The target is the Restriction system protein Mrr-like N-terminal domain-containing protein from the Parcubacteria group.

Target sequence: MFKSSFPGKWGVEDLIVFSLYLSGKDKKQGLDFEDLTNECFKNFPQVFCLKKYPVWPDTRKLDRPLRDLRRKGLIKNDIKWRFFLTAKGEKIAREASKLLSQKKLFNF

Starting nanobody binder, numbered sequentially rather than by an antibody scheme: QVQLQESGGGLVQAGGSLRLSCAASGNTSLIGVMGWYRQAPGKEREFVAAITTNGNTLYADSVKGRFTISRDNAKNTVYLQMNSLKPEDTAVYYCASLSIGYWGQGTQVTVSS

Co-folded model of the target and the binder:
Amino acid sequence: MFKSSFPGKWGVEDLIVFSLYLSGKDKKQGLDFEDLTNECFKNFPQVFCLKKYPVWPDTRKLDRPLRDLRRKGLIKNDIKWRFFLTAKGEKIAREASKLLSQKKLFNF
Amino acid sequence: QVQLQESGGGLVQAGGSLRLSCAASGNTSLIGVMGWYRQAPGKEREFVAAITTNGNTLYADSVKGRFTISRDNAKNTVYLQMNSLKPEDTAVYYCASLSIGYWGQGTQVTVSS
């Protein structure tokens, strides 16, 4: 997921993992789909907004990335569809925090 | 377009404290996750701290317990309270919007022994 480590930029899956990590790193509280969408939108509005109406989130930006993250074993959900980082996902999110120092991420 | 302006840097004795400010202006609705980075002479820029719009924080291990990031969303301003400063904290400190990849011009922090 972060293996290419931004020779250019973070992808949508990376931003979702990062948002989930920051929202719950002190407590293991899952976020349901609406809360996770809001967290992603508030953290990265340019990525997760509706293009025509940027003050509103675009929930479609999470559908396929969430399925892919589950298949990769980086997130899991409970029966109420609250999303949690797995141990693997949390490790990747911690490593991704160190990647924030890489110049290429912010060389625009 | 968003502009970021840092302030509050200066010269301080080891063990002392400084508070940095970063004011955002322009299209501030695009300001999501904000952070601080620093660059010492001859070294690569490194992460210091980040804060989400909802107030969740992340710190580099080297500053945990000494630095506190905070934000005032009404003023579009992010702060870095730096306590127990060490000579190793000497650097230019940059404010950044992680969501849009914009940087400020930086403010110099120098910690003397």

Every structure and binding outcome here is a model's prediction, and none is measured in an experiment.

Problem: With the starting binder as the template, what do Gly32Asp in the CDR1 loop and Leu98Met in CDR3 do?

Solution: The variant is far less likely to bind, by the model. In the template, Gly32 grazes target Lys42, Asn43 and Pro45, while Leu98 rests against target Phe106. Aspartate may crowd a spot suited to glycine, but the variant cannot be placed reliably, so its contacts are unknown.

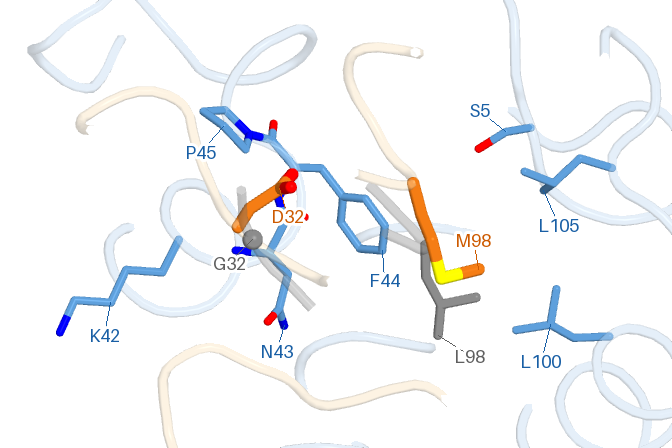
Gly32Asp and Leu98Met with target Lys42, Asn43 and Leu100, showing old side chains in gray, new ones in orange and target residues in blue. In every panel, a dashed line is a polar contact in that particular model; only those that persist from model to model count as bonds in the text.

Problem: What about Gly32Gln, with Asn56Gln in CDR2 and Gly101Trp in CDR3?

Solution: This is a much poorer predicted binder, with no dependable pose. The template's Asn56 lies against target Leu22, and its Gly101 has no stable partner. All three substitutions add bulk, and two remove glycine's backbone freedom; either effect could matter.

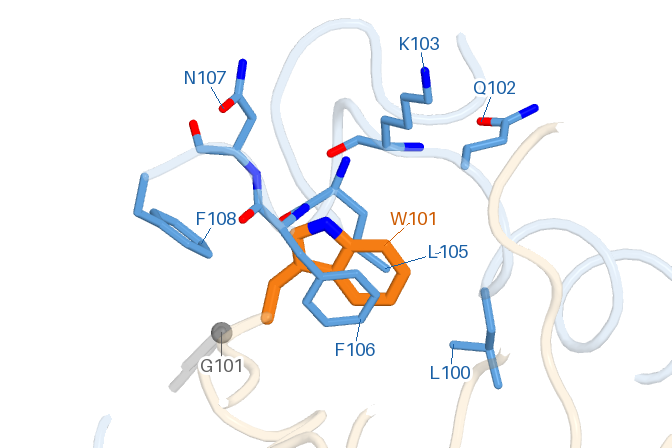
Gly101Trp, overlaid on the template's pose, with target Leu105, Phe106 and Phe108.

Problem: How does Gly32Ser fare alongside Thr57Val in CDR2 and Leu98Asn?

Solution: Binding becomes far less likely in the model, and the pose is uncertain. The template's Thr57 hydrogen-bonds to target Lys25 through its backbone, which valine could also do. Likelier causes are the lost glycine or a polar asparagine replacing the leucine beside target Phe106.

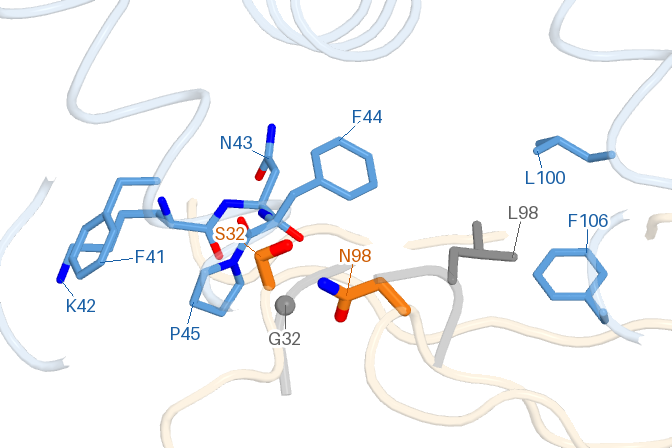
Gly32Ser and Leu98Asn, overlaid on the template's pose, with target Lys42, Asn43 and Phe106.

Problem: What follows from Thr53Val in CDR2 and Leu98Ile?

Solution: The variant is a better predicted binder and becomes the template. Val53 gives up threonine's hydrogen bond to the backbone of target Lys42 but stays against that residue, and its own backbone bonds to target Asn43. Ile98 keeps target Phe106 and adds target Pro7, suggesting that a branched hydrophobic side chain fits here. Binder Ser99 also gains a hydrogen bond to the backbone of target Asn43.

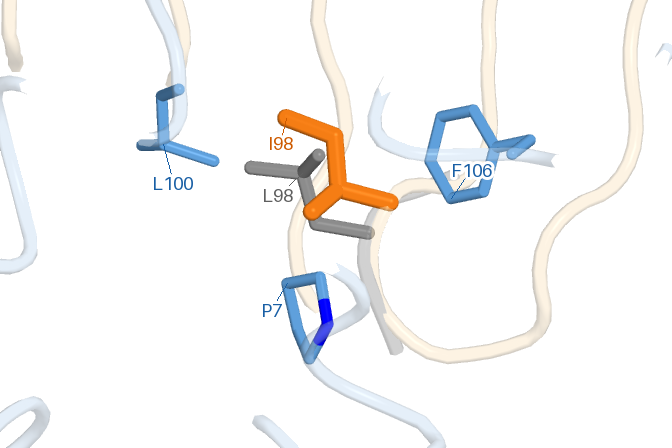
Leu98Ile with target Pro7, Leu100 and Phe106.

Problem: What happens with Val33Thr in CDR1 and Gly101Leu?

Solution: The model finds binding far less likely and settles on no pose. In the template, Val33 leans on target Asn43 and Gly101 just reaches target Phe108. Threonine adds polarity and leucine adds bulk, but their effects cannot be separated.

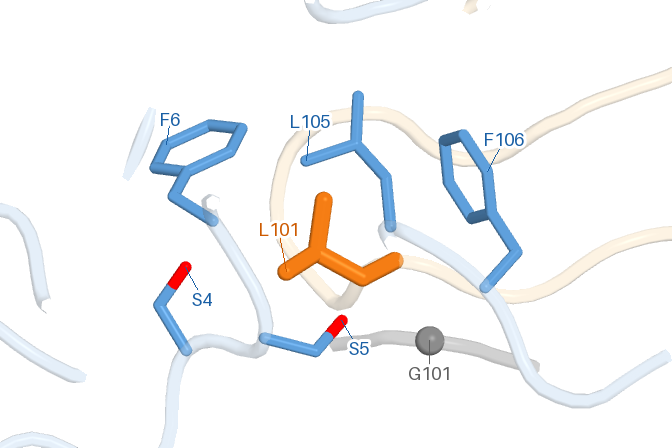
Gly101Leu with target Phe6, Leu105 and Phe106.

Problem: Where do Leu30Ile in CDR1, Asn54Thr in CDR2 and Ser99Thr in CDR3 lead?

Solution: To a better predicted binder, so all three join the template. Position 30 moves from target Pro45 to Gln46. Thr54 preserves the hydrogen bond to target Glu39, and Thr99 keeps both the bond to target Asn43's backbone and the contact with target Phe44. Threonine's branching may hold these bonds more steadily. The binder's framework Tyr37 gains a hydrogen bond to target Leu100's backbone.

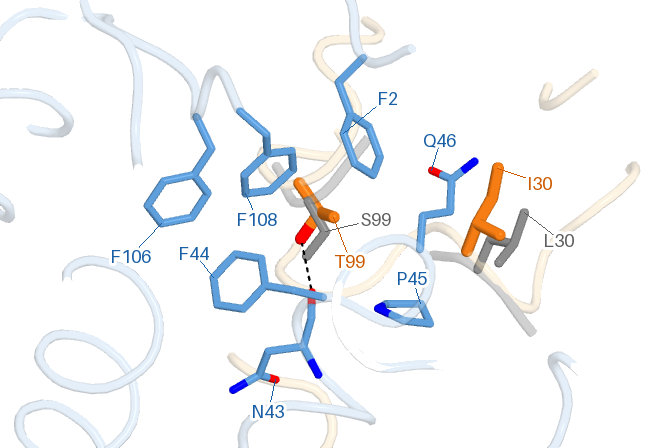
Ser99Thr and Leu30Ile with target Asn43, Phe44, Pro45 and Gln46.

Problem: What is the effect of Thr57Asp with Thr99Ala?

Solution: The pair gives a far poorer predicted binder. Asp57 keeps the backbone bond to target Lys25 but brings a negative charge near target Asp26, probably repelling it. Ala99 still meets target Phe44 but has no hydroxyl for target Asn43. The binder shifts and loses contacts with target Leu105.

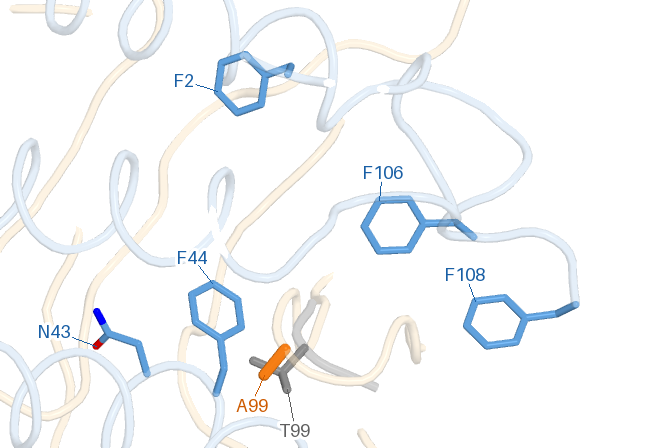
Thr99Ala with target Asn43, Phe44 and Phe106.

Problem: How does the template respond to Val33Leu and Val53Pro?

Solution: It becomes more likely to bind, by the model, and both substitutions carry forward. Leu33 keeps target Asn43 while releasing target Phe106. Pro53 nestles against target Lys42 and Asn43 without valine's backbone hydrogen bond, perhaps stiffening CDR2. Further away, binder Ala96 reaches target Leu105 and binder Thr99 pairs backbone to backbone with target Asn107 and Phe108, so the benefit may be indirect.

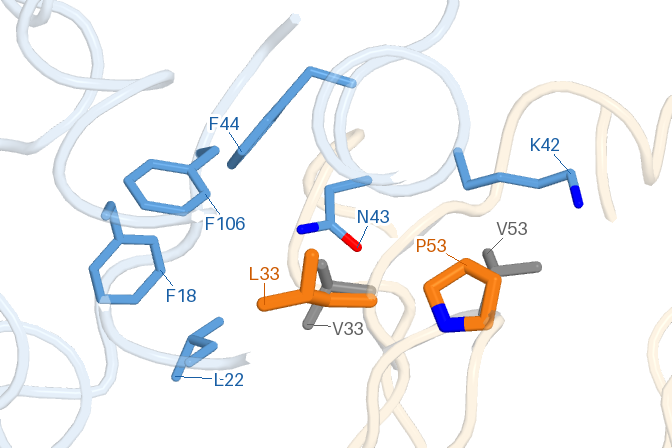
Val33Leu and Val53Pro with target Lys42, Asn43 and Phe106.

Problem: What if CDR2 takes Thr54Gly and Asn56Gly?

Solution: The result is a much poorer predicted binder. Gly54 loses the hydrogen bond and packing with target Glu39. Gly56 only brushes target Leu22, where asparagine covered both Leu22 and Ser23. Two glycines may also loosen the loop; the pose moves, breaking CDR3's backbone bonds to target Phe106 and Asn107.

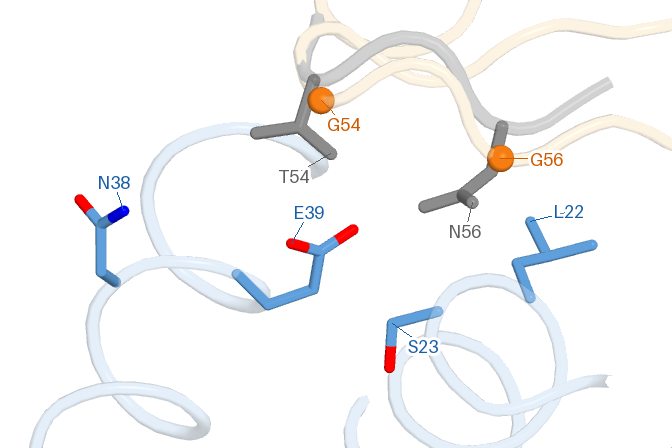
Asn56Gly and Thr54Gly with target Leu22, Ser23 and Glu39.

Problem: And if CDR3 takes Thr99Val and Gly101Trp?

Solution: By the model, binding is far less likely. Val99 matches threonine's shape and retains target Phe44, but the hydrogen bonds to target Asn43, Asn107 and Phe108 disappear. Trp101 trades glycine's backbone bond with target Phe106 for contact with target Phe6 in a shifted pose. The new packing apparently cannot replace those bonds.

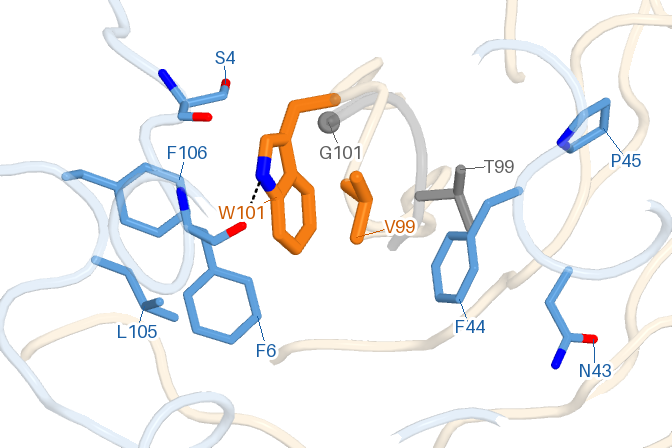
Thr99Val and Gly101Trp with target Phe6, Asn43, Phe44 and Phe106.

Problem: What comes of Pro53Met with Ser97Asp and Thr99Ser in CDR3?

Solution: A far poorer predicted binder emerges, in an altered pose. Met53 keeps target Lys42 but loses Asn43, and Asp97 loses serine's faint contact with target Leu105. Ser99 retains target Phe44 but none of threonine's hydrogen bonds. Serine bonds to target Asn43 in an earlier template, so a hydroxyl seems to need the right surroundings too.

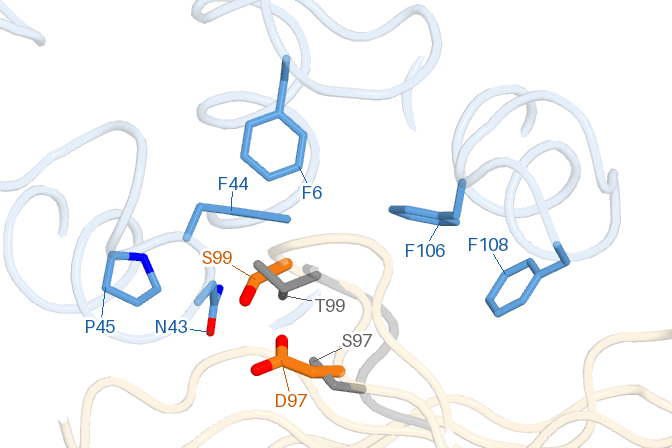
Thr99Ser and Ser97Asp with target Asn43, Phe44 and Phe106.

Problem: How do Leu33Ile and Thr54Val compare with the template?

Solution: They make binding less likely in the model. Ile33 keeps target Asn43 and adds Phe44. Val54 still touches target Glu39 but cannot hydrogen-bond to its carboxylate, a plausible cost. The binder also shifts, and its Ala96 and Ile98 leave target Leu105.

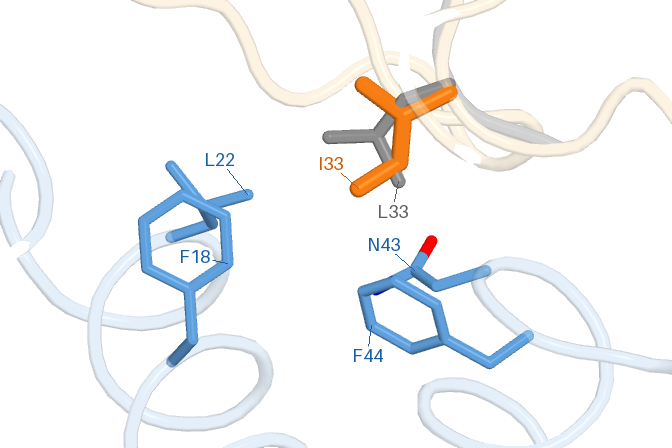
Leu33Ile with target Phe18, Leu22, Asn43 and Phe44.

Problem: What about Leu33Val together with Thr99Ile?

Solution: This variant is a much poorer predicted binder. Val33 adds a backbone bond to target Asn43 and contact with target Phe44, but Ile99 keeps only its packing against that phenylalanine. As the pose changes, binder Ile98 and Gly101 lose their backbone bonds to target Phe106. Earlier templates tolerate Val33, so suspicion falls mainly on Ile99.

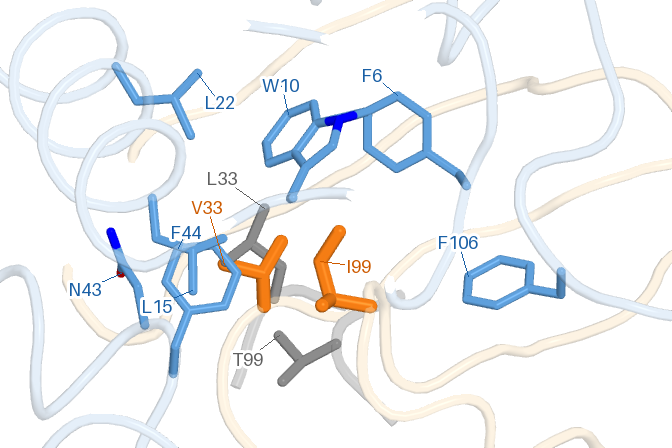
Thr99Ile and Leu33Val with target Asn43, Phe44 and Phe106.

Problem: What do Thr52Tyr in CDR2 and Ile100Val in CDR3 bring?

Solution: The modelled likelihood of binding drops sharply, and no reliable pose remains. The template's Thr52 sits against target Leu22, while its Ile100 only skims target residues 106 to 108. Tyrosine may be too large for threonine's place, though this is untested alone.

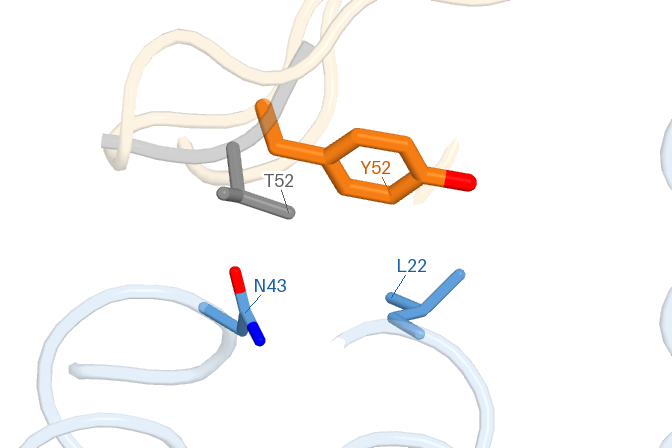
Thr52Tyr with target Leu22 and Asn43.

Problem: How does Thr57Asp fare when paired with Thr99Trp?

Solution: It yields a far poorer predicted binder. Asp57 loses the backbone bond to target Lys25. Trp99 spreads across target Pro7, Trp10 and Phe44, but threonine's hydrogen bonds vanish and the binder shifts. Broader hydrophobic contact seems a poor exchange here.

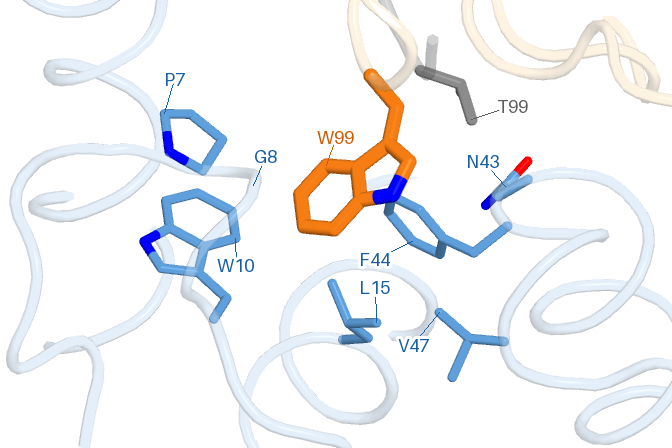
Thr99Trp with target Pro7, Trp10 and Phe44.

Problem: What results from Ile30Leu, Gly32Ser and Asn56Ile?

Solution: The variant is far less likely to bind, by the model, and has no trustworthy placement. In the template, Ile30 meets target Gln46, Gly32 grazes target Lys42 and Asn43, and Asn56 covers target Leu22 and Ser23. Replacing Gly32 is again a suspect, although the other substitutions may contribute.

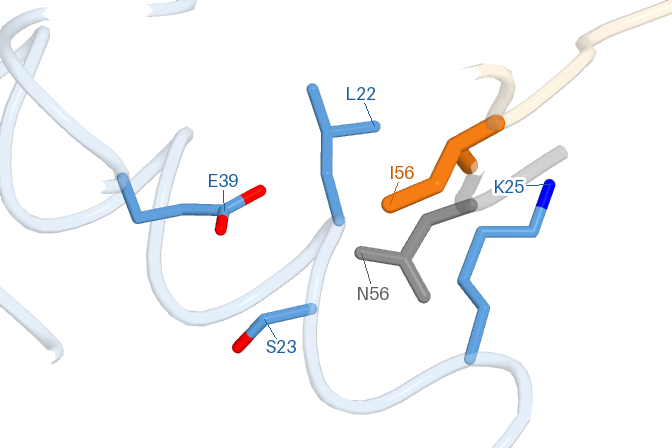
Asn56Ile with target Leu22, Ser23, Lys25 and Glu39.

Problem: What happens with Leu33Trp and Gly101Ala?

Solution: They make a much poorer predicted binder. Trp33 reaches beyond target Asn43 to Phe18, Leu22, Phe44 and Leu100. However, Ala101 loses glycine's backbone bond to target Phe106, and binder Ile98 loses its own. The disrupted backbone pairing may outweigh the added packing.

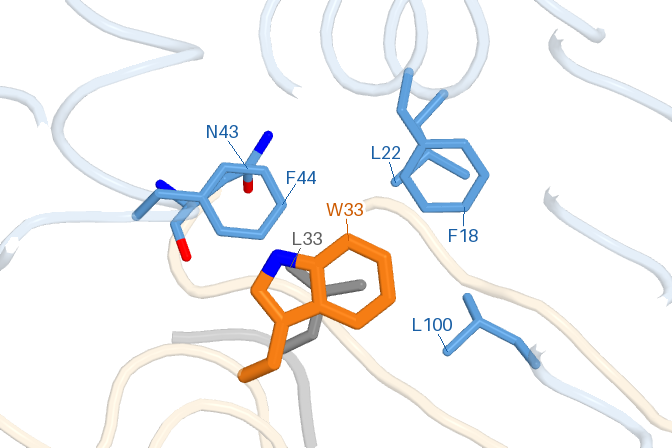
Leu33Trp with target Phe18, Leu22, Asn43, Phe44 and Leu100.

The best design overall carries Leu30Ile, Val33Leu, Thr53Pro, Asn54Thr, Leu98Ile and Ser99Thr. It is a far better predicted binder than the start, with a confidently modelled interface.

Final sequence: QVQLQESGGGLVQAGGSLRLSCAASGNTSIIGLMGWYRQAPGKEREFVAAITPTGNTLYADSVKGRFTISRDNAKNTVYLQMNSLKPEDTAVYYCASITIGYWGQGTQVTVSS

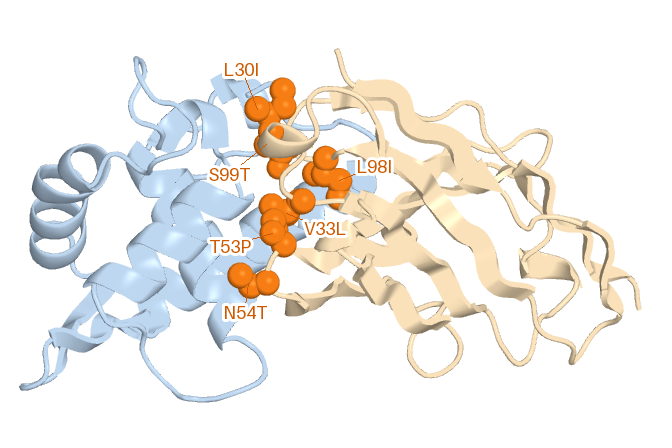
The whole final complex, with the target pale blue, the binder pale orange and side chains that differ from the start as orange spheres.

The predictions favor a binder that holds both the target's Glu39 to Gln46 stretch and its C-terminal tail, although no substitution is tested alone. Against that stretch, they favor small hydrogen-bonding threonines at binder positions 54 and 99, proline at 53, and medium aliphatic side chains at 30 and 33. Nearby, the binder's compact Thr52 and Asn56 cover target Leu22.

Along the tail, they favor hydrophobic Ile98 against target Leu100, Leu105 and Phe106, with the backbones of binder residues 98, 99 and 101 bonded to target residues 106 to 108. The binder's framework supports this through aromatic Tyr37, Phe47 and Trp103, and a salt bridge from Glu44 to target Lys103.

In the binder, the predictions argue against replacing Gly32 or Gly101, removing the hydrogen-bonding group at 54 or 99, placing a negative charge at 57, and adding large aromatic side chains at the expense of backbone pairing.